# Reading side-chain replacements in a nanobody against a type III effector

The target is a type III effector from Pseudomonadota, possibly a single domain of it.

Target sequence: MSSSVETLLFALNLMPEVVAFEQVQAVIEEHYDYTPTRFTNGSGDDMVVNEAGTNEGSCKIFAFAKLHKLTDEQTLACFGHFFRDHVLSNPEGDDHANIRTFMRHSLADVHFDGDALKPKAG

Starting nanobody, numbered sequentially along the chain: EVQVVESGGGLVQPGGSLRLSCAASGFTGSFSDFAVGWYRQAPGNQHERVAIITDYGRTRYPDSVKGRFTISRDNAKNTGYLQMNSLKSEDTAVYYCATALQEGGIVAAIYWGQGTQVTVSS

Backbone model:
Amino acid sequence: MSSSVETLLFALNLMPEVVAFEQVQAVIEEHYDYTPTRFTNGSGDDMVVNEAGTNEGSCKIFAFAKLHKLTDEQTLACFGHFFRDHVLSNPEGDDHANIRTFMRHSLADVHFDGDALKPKAG
Amino acid sequence: EVQVVESGGGLVQPGGSLRLSCAASGFTGSFSDFAVGWYRQAPGNQHERVAIITDYGRTRYPDSVKGRFTISRDNAKNTGYLQMNSLKSEDTAVYYCATALQEGGIVAAIYWGQGTQVTVSS
């Protein structure tokens, strides 16, 4: 039986459309020590600044994505229904700023002030 | 033990058609709890996802095959299908089926087969 991280990575690679946000959060919580960390998303006038301890779902997903070198598609898939149902069905909306900004930029435009996620020992 | 077996590959001329089958067995519960995906790998290339059908019936295709390939499923026969029409030489690859077990909205396991060769040549 594969680990829950391996199962999630397989799903992201093979069937990103079936990945649930709740599964990603649970896998991260099970396997990583999280430290609230400031990060920026996007560039220029479009940049979203996330102070440490804010937007923690996005913080965890972007940190996980950088650790595993996920593609932009796989990174967006980690947001599950927030991306697929909320953002894609309402392209003129102004909610979910981190998802919407990421769609206009890329993982390369996400910068952390430190390590938000560290693998647990074991 | 859950098993996934692909069949239906072969040699076909450009412009021809093939139908691949993905038969699942050895699981408990219902095949309707599985999402089905097809992907392919040509020598020297990375895997390319070519079709997904979710457990609730949503389908997705990359532009390279959209309009030519159709994924479907017959839950009573525990089988997924990939209908490939208007085949081109660049469709030559080993085609793999993967099945993802969905439990409570979470991907619990992924099973995949050994692949079936598709060759499009004059």

Every structure and binding effect described here is a computed prediction, not a measurement.

## 1. I106→F

Does I106→F, in the binder's CDR3 loop, reduce predicted affinity for the target?

Result: No, predicted affinity seems to increase.

Binder I106 rests against target Q23 alone, whereas F106 also reaches E22 and A26 on the same helix. The broad, flat ring probably covers more of this surface, including the small alanine and the carbon stems of the polar side chains. This candidate becomes the running best.

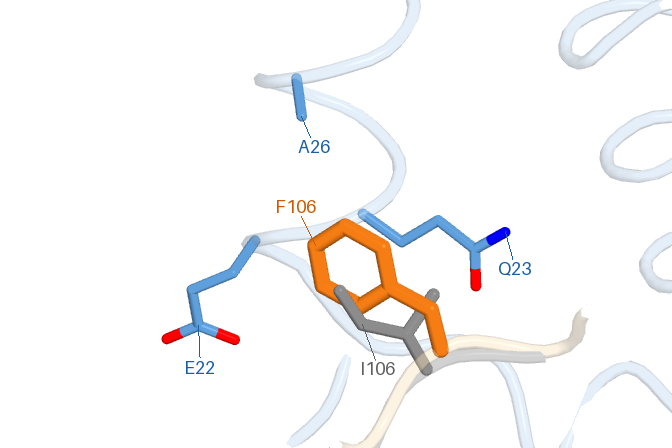
I106→F beside target E22, Q23 and A26, with the old side chain in gray, the new one in orange and target residues in blue. Dashes in these pictures mark polar contacts in a single prediction; the description keeps to bonds found in a majority of the models.

## 2. L101→D and A108→E

Is the candidate with L101→D and A108→E, both in CDR3, predicted to bind less well than the running best?

Result: Yes, it is predicted to bind far less well.

Binder position 101 has no lasting target contact before or after, and position 108 only grazes target T7. Binder Y39 and Q102 even gain contacts, with target M15 and V18 respectively, so the contacts do not explain the loss. Two new negative charges may unsettle the loop, but neither can be singled out. Both replacements are dropped.

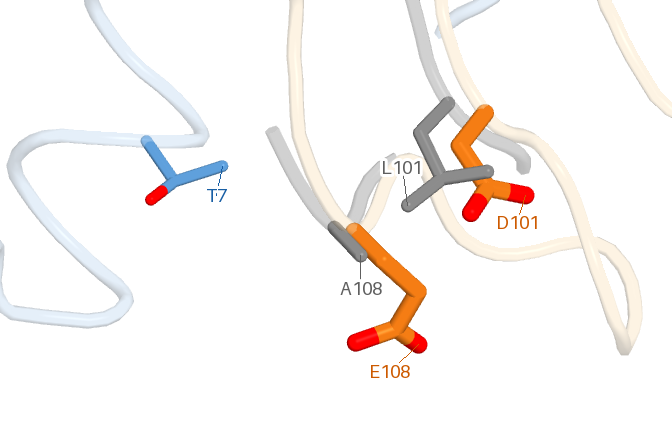
A108→E and L101→D, shown with target T7.

## 3. V107→Y

What does V107→Y, in CDR3, do to predicted affinity for the target?

Result: It lowers predicted affinity sharply.

Binder V107 nestles against target A11 and V18 while its backbone hydrogen-bonds to Q23. With tyrosine, the binder can no longer be placed reliably on the target. The large ring probably overfills a space suited to a compact nonpolar side chain. Valine stays.

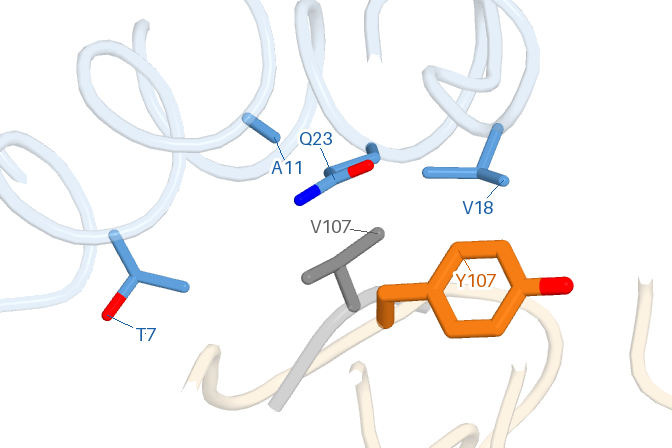
V107→Y among target T7, A11, V18 and Q23.

## 4. Q102→M

How does the candidate with Q102→M, in CDR3, fare against the target compared with the running best?

Result: It fares better in the prediction.

Binder Q102 only brushes target V18, while M102 settles against it, and binder T54 gains contact with the same valine. Methionine has about the reach of glutamine without the polar amide, which likely makes it a better partner for a hydrophobic residue. M102 joins F106 in the running best.

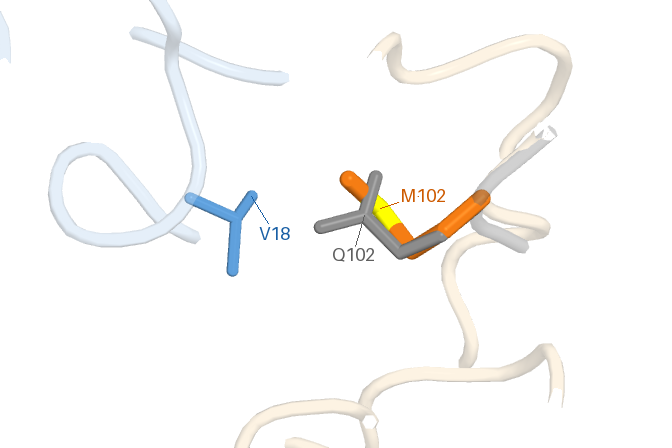
Q102→M next to target V18.

## 5. A98→M and V107→H

Does predicted binding get worse or better with the CDR3 replacements A98→M and V107→H?

Result: Much worse, according to the prediction.

Beforehand, binder A98 lies just within reach of target M15, and V107 contacts target A11 and Q23. Afterward, the modelled complex is too uncertain to read. A polar ring at 107 is a reasonable suspect given the tyrosine result, though the longer side chain at 98 may contribute. Neither is kept.

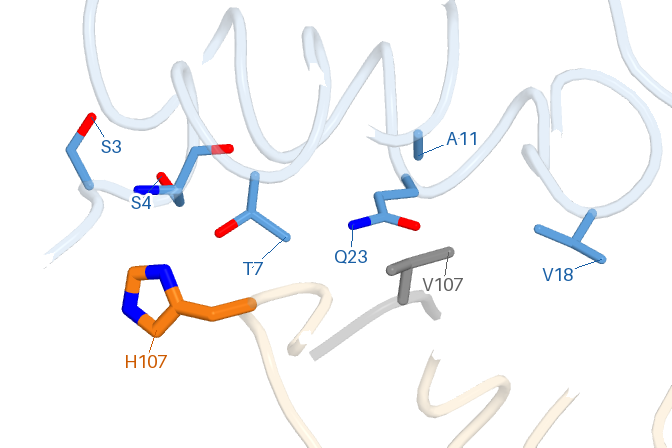
V107→H, with the candidate laid onto the earlier design's pose, near target S3, S4, T7, A11, V18 and Q23.

## 6. I110→Y

Does I110→Y, in CDR3, reduce the binder's predicted affinity?

Result: No, predicted affinity seems steady.

Binder I110 lies against target F10 and A11. Tyrosine keeps F10, gives up A11, and reaches T7 and S2, forming a hydrogen bond with the serine. Binder A98 also picks up target F10, and binder V107 picks up T7. These gains may simply offset the lost hydrophobic fit at A11. The running best keeps I110.

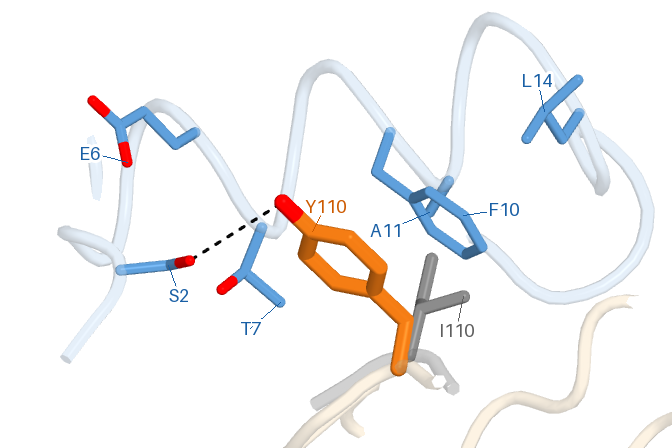
I110→Y with target S2, E6, T7, F10, A11 and L14.

## 7. G37→W

Is the candidate with G37→W, in CDR1, expected to bind less well than the running best?

Result: Yes, it is expected to bind much less well.

Binder G37 has only marginal contact with target M15. Tryptophan presses on both L14 and M15, but binder Y39 loses its packing against L14. Although a hydrophobic ring suits these target residues chemically, its bulk probably disrupts the existing fit. The replacement is dropped.

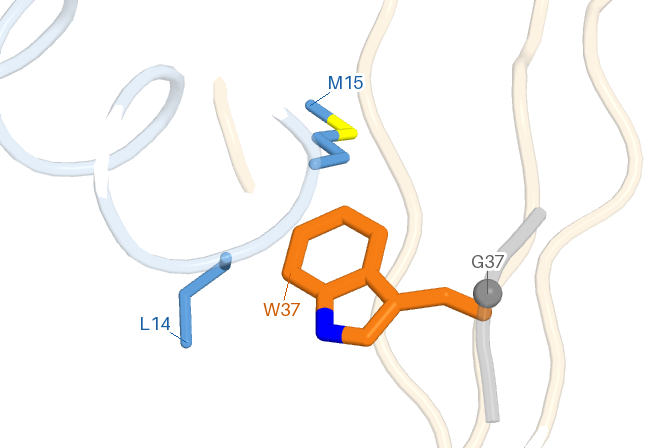
G37→W beside target L14 and M15.

## 8. Y56→R and F106→T

What do Y56→R in CDR2 and F106→T in CDR3 do to predicted affinity?

Result: Together they lower predicted affinity.

Binder position 56 has no consistent target partner as either residue. F106 covers target E22 and Q23 in the running best, while the smaller threonine reaches only Q23. Reduced coverage of the helix is the likelier cause, though an effect of the added charge cannot be excluded. Y56 and F106 stay.

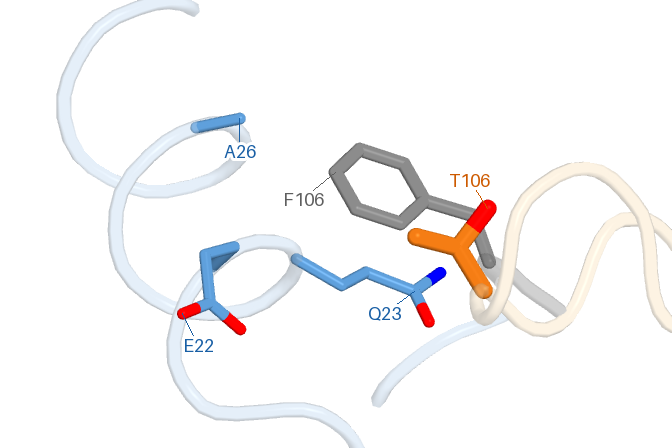
F106→T with target E22, Q23 and A26.

## 9. V107→A

How does the candidate with V107→A fare compared with the running best?

Result: It is predicted to fare far worse.

Binder V107 supplies packing against target A11 and a backbone hydrogen bond to Q23. With alanine, no dependable bound arrangement emerges. Alanine has the same backbone groups, so valine's two extra methyl groups are probably needed to seat CDR3. Too little volume appears to hurt here, as does too much. Valine stays.

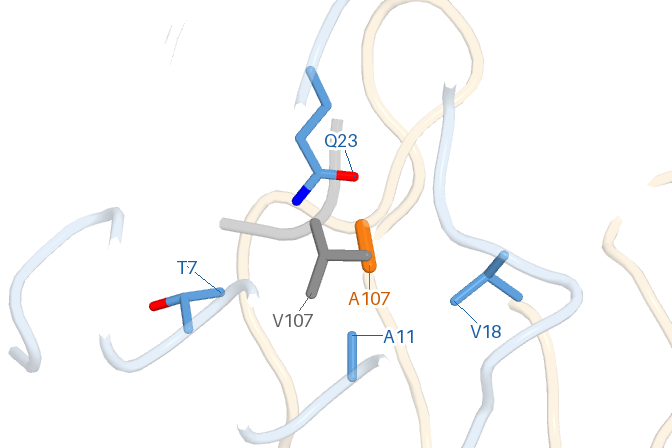
V107→A among target T7, A11, V18 and Q23.

## 10. V36→F and V107→Q

Does modelled binding get worse or better with V36→F in CDR1 and V107→Q in CDR3?

Result: Modelled binding gets much worse.

In the running best, binder V36 skims target M15 and V107 sits against target A11. The candidate's placement is too uncertain to assign new contacts. Glutamine's polar amide is probably a poor substitute for valine, but the added bulk at 36 is not tested separately. Both replacements are set aside.

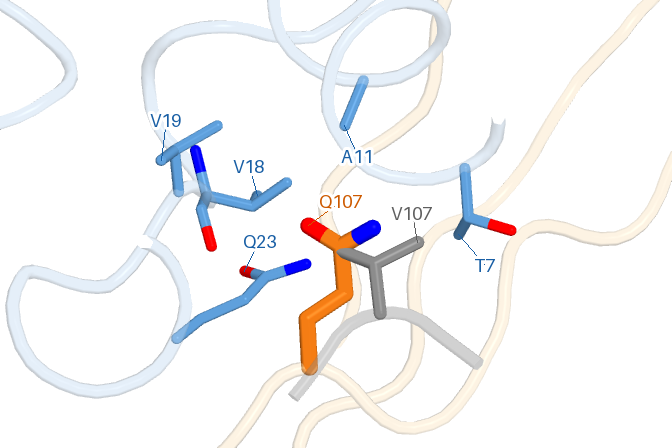
V107→Q with target T7, A11, V18, V19 and Q23.

## 11. R58→S

Does R58→S, in CDR2, reduce predicted affinity for the target?

Result: No, predicted affinity seems to hold.

Binder R58 forms a salt bridge with target D85 in the starting design, but in the running best it lies near the like charge of target R84. Serine engages neither. Attraction and repulsion may roughly cancel for arginine, leaving little to lose. R58 is retained.

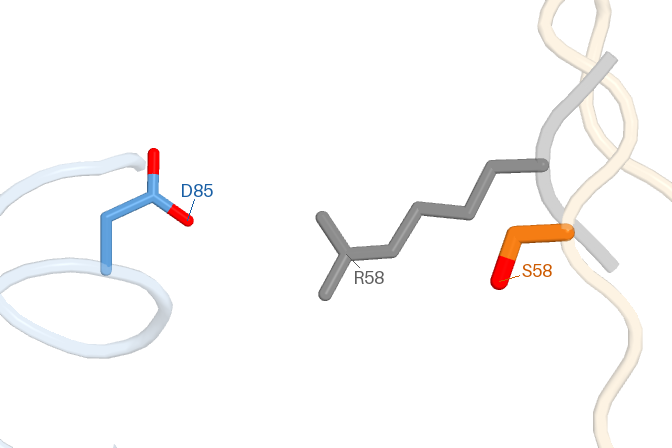
R58→S near target D85.

## 12. V107→I and A108→D

Is the candidate with V107→I and A108→D, neighbors in CDR3, predicted to bind less well than the running best?

Result: Yes, it is predicted to bind less well.

Binder I107 preserves the contact with target A11 and the backbone hydrogen bond to Q23, and adds V18 and V19. D108 loses alanine's faint contact with target T7. The branched hydrocarbon seems to keep the loop seated, and the contacts alone do not account for the decline. Crowding at 107 or the new charge at 108 could be responsible. Neither is carried forward.

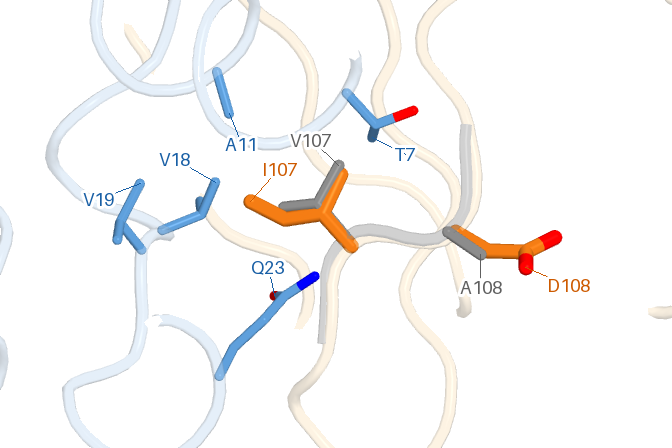
V107→I and A108→D with target T7, A11, V18, V19 and Q23.

## 13. R60→Y and T99→L

What do R60→Y in CDR2 and T99→L in CDR3 do to computed affinity?

Result: Together they raise computed affinity.

Binder Y60 leans on target E17 as arginine does, and L99, like threonine, scarcely reaches target M15. The contact changes lie elsewhere: binder framework residues H47 and R49 gain packing against target L14 and E17 respectively, while binder T54 leaves V18. The pair may help the framework settle onto the target, but neither replacement can take the credit alone. Both join M102 and F106 in the running best.

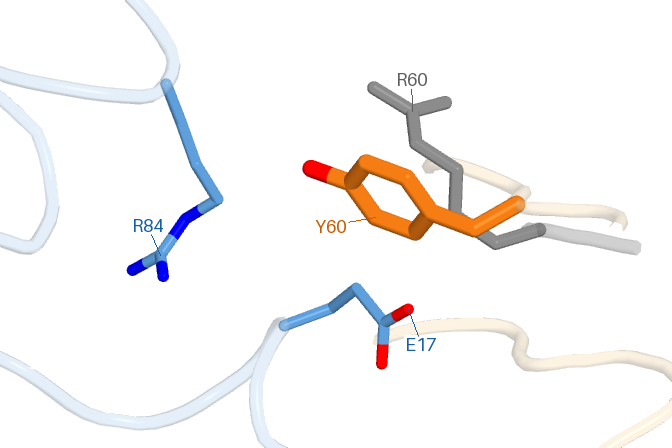
R60→Y beside target E17 and R84.

## 14. A109→I

How does the candidate with A109→I, in CDR3, fare compared with the running best?

Result: It fares about equally in the prediction.

Binder A109 makes glancing contact with target T7, and isoleucine finds no regular partner. The extra hydrophobic surface presumably brings no benefit because it is not buried against the target. A109 stays.

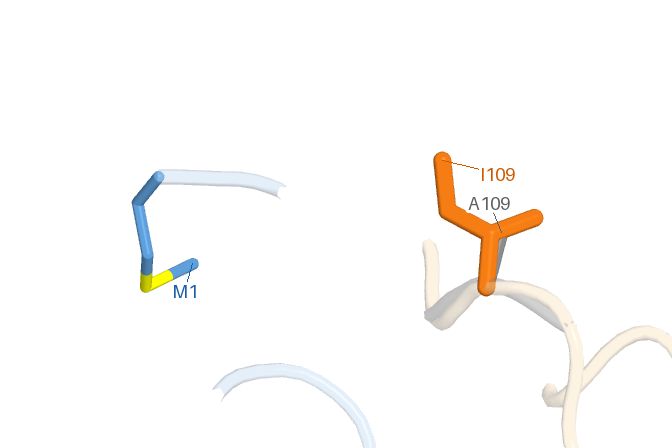
A109→I, shown with target M1.

## 15. F106→I and A108→S

Does predicted binding get worse or better with F106→I and A108→S in CDR3?

Result: Worse, according to the prediction.

Binder I106 keeps target Q23 but loses E22 and A26, and binder H47 slips off target L14. Serine at 108 brushes target T7 just as alanine does. Since candidate 1 isolates the opposite replacement at 106, losing the ring probably explains much of the decline. The running best is unchanged.

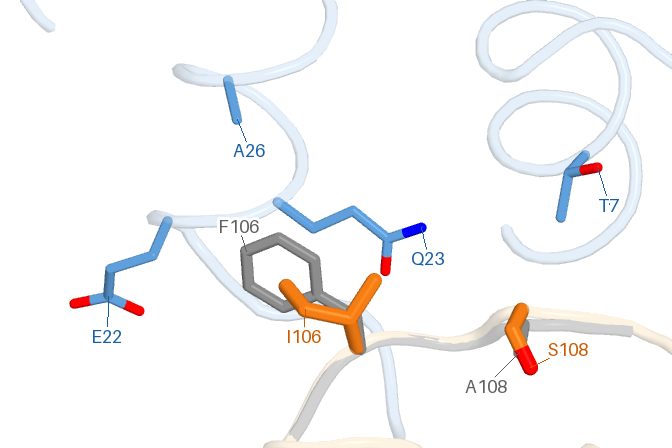
F106→I and A108→S with target T7, E22, Q23 and A26.

## 16. G37→A

Does G37→A, in CDR1, reduce the binder's predicted affinity?

Result: No, predicted affinity seems about the same.

The new methyl group makes firmer contact with target M15. Meanwhile, binder Y39 loses its hydrogen bond to the backbone of target L14, and binder H47 and R49 lose packing against L14 and E17. Unlike tryptophan, alanine seems small enough for its gain to balance the disturbance nearby. G37 stays.

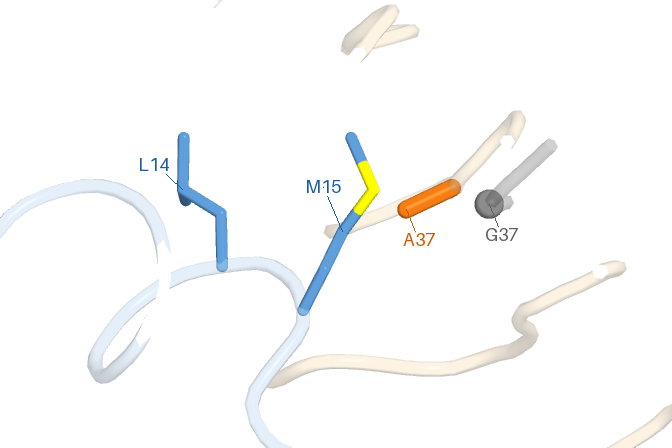
G37→A beside target L14 and M15.

## What this target wants from a binder

The best design overall is candidate 13, which carries R60→Y, T99→L, Q102→M and I106→F. It is predicted to bind far better than the starting nanobody, with a confidently modelled interface.

Final sequence: EVQVVESGGGLVQPGGSLRLSCAASGFTGSFSDFAVGWYRQAPGNQHERVAIITDYGRTYYPDSVKGRFTISRDNAKNTGYLQMNSLKSEDTAVYYCALALMEGGFVAAIYWGQGTQVTVSS

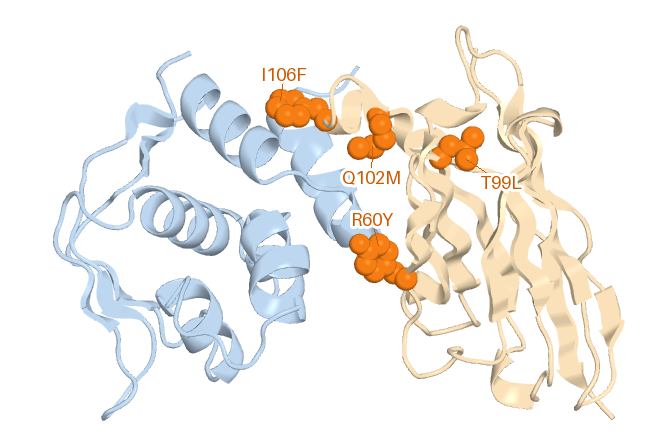
The whole final complex, with the target in pale blue, the binder in pale orange and side chains that differ from the start as orange spheres.

The predictions favor a closely fitted, largely hydrophobic CDR3. Binder position 107 is especially sensitive: valine fits against target A11 while its backbone bonds to Q23, and every candidate replacing it fares worse. Phenylalanine is favored at 106 to span target E22, Q23 and A26, and methionine at 102 to cover V18. At 110, isoleucine and tyrosine serve about equally against target F10.

The rest of the modelled interface surrounds target L14 to E17. Binder Y39, H47 and W112 gather around L14, I52 and A100 meet M15, and R49 forms salt bridges with E17 and E73, though none of these binder positions is varied here. Y60, against target E17, is favored as a pair with L99. Binder R58 pairs with target D85 in the final model but appears dispensable.

The predictions argue against enlarging 107 to a ring or shrinking it to alanine, removing the ring at 106, or placing a bulky residue at 37. Acidic replacements in CDR3 also deserve caution, although they appear only in paired changes. Throughout, the predictions favor side chains that fit the available space and preserve neighboring contacts over those that merely touch more of the target.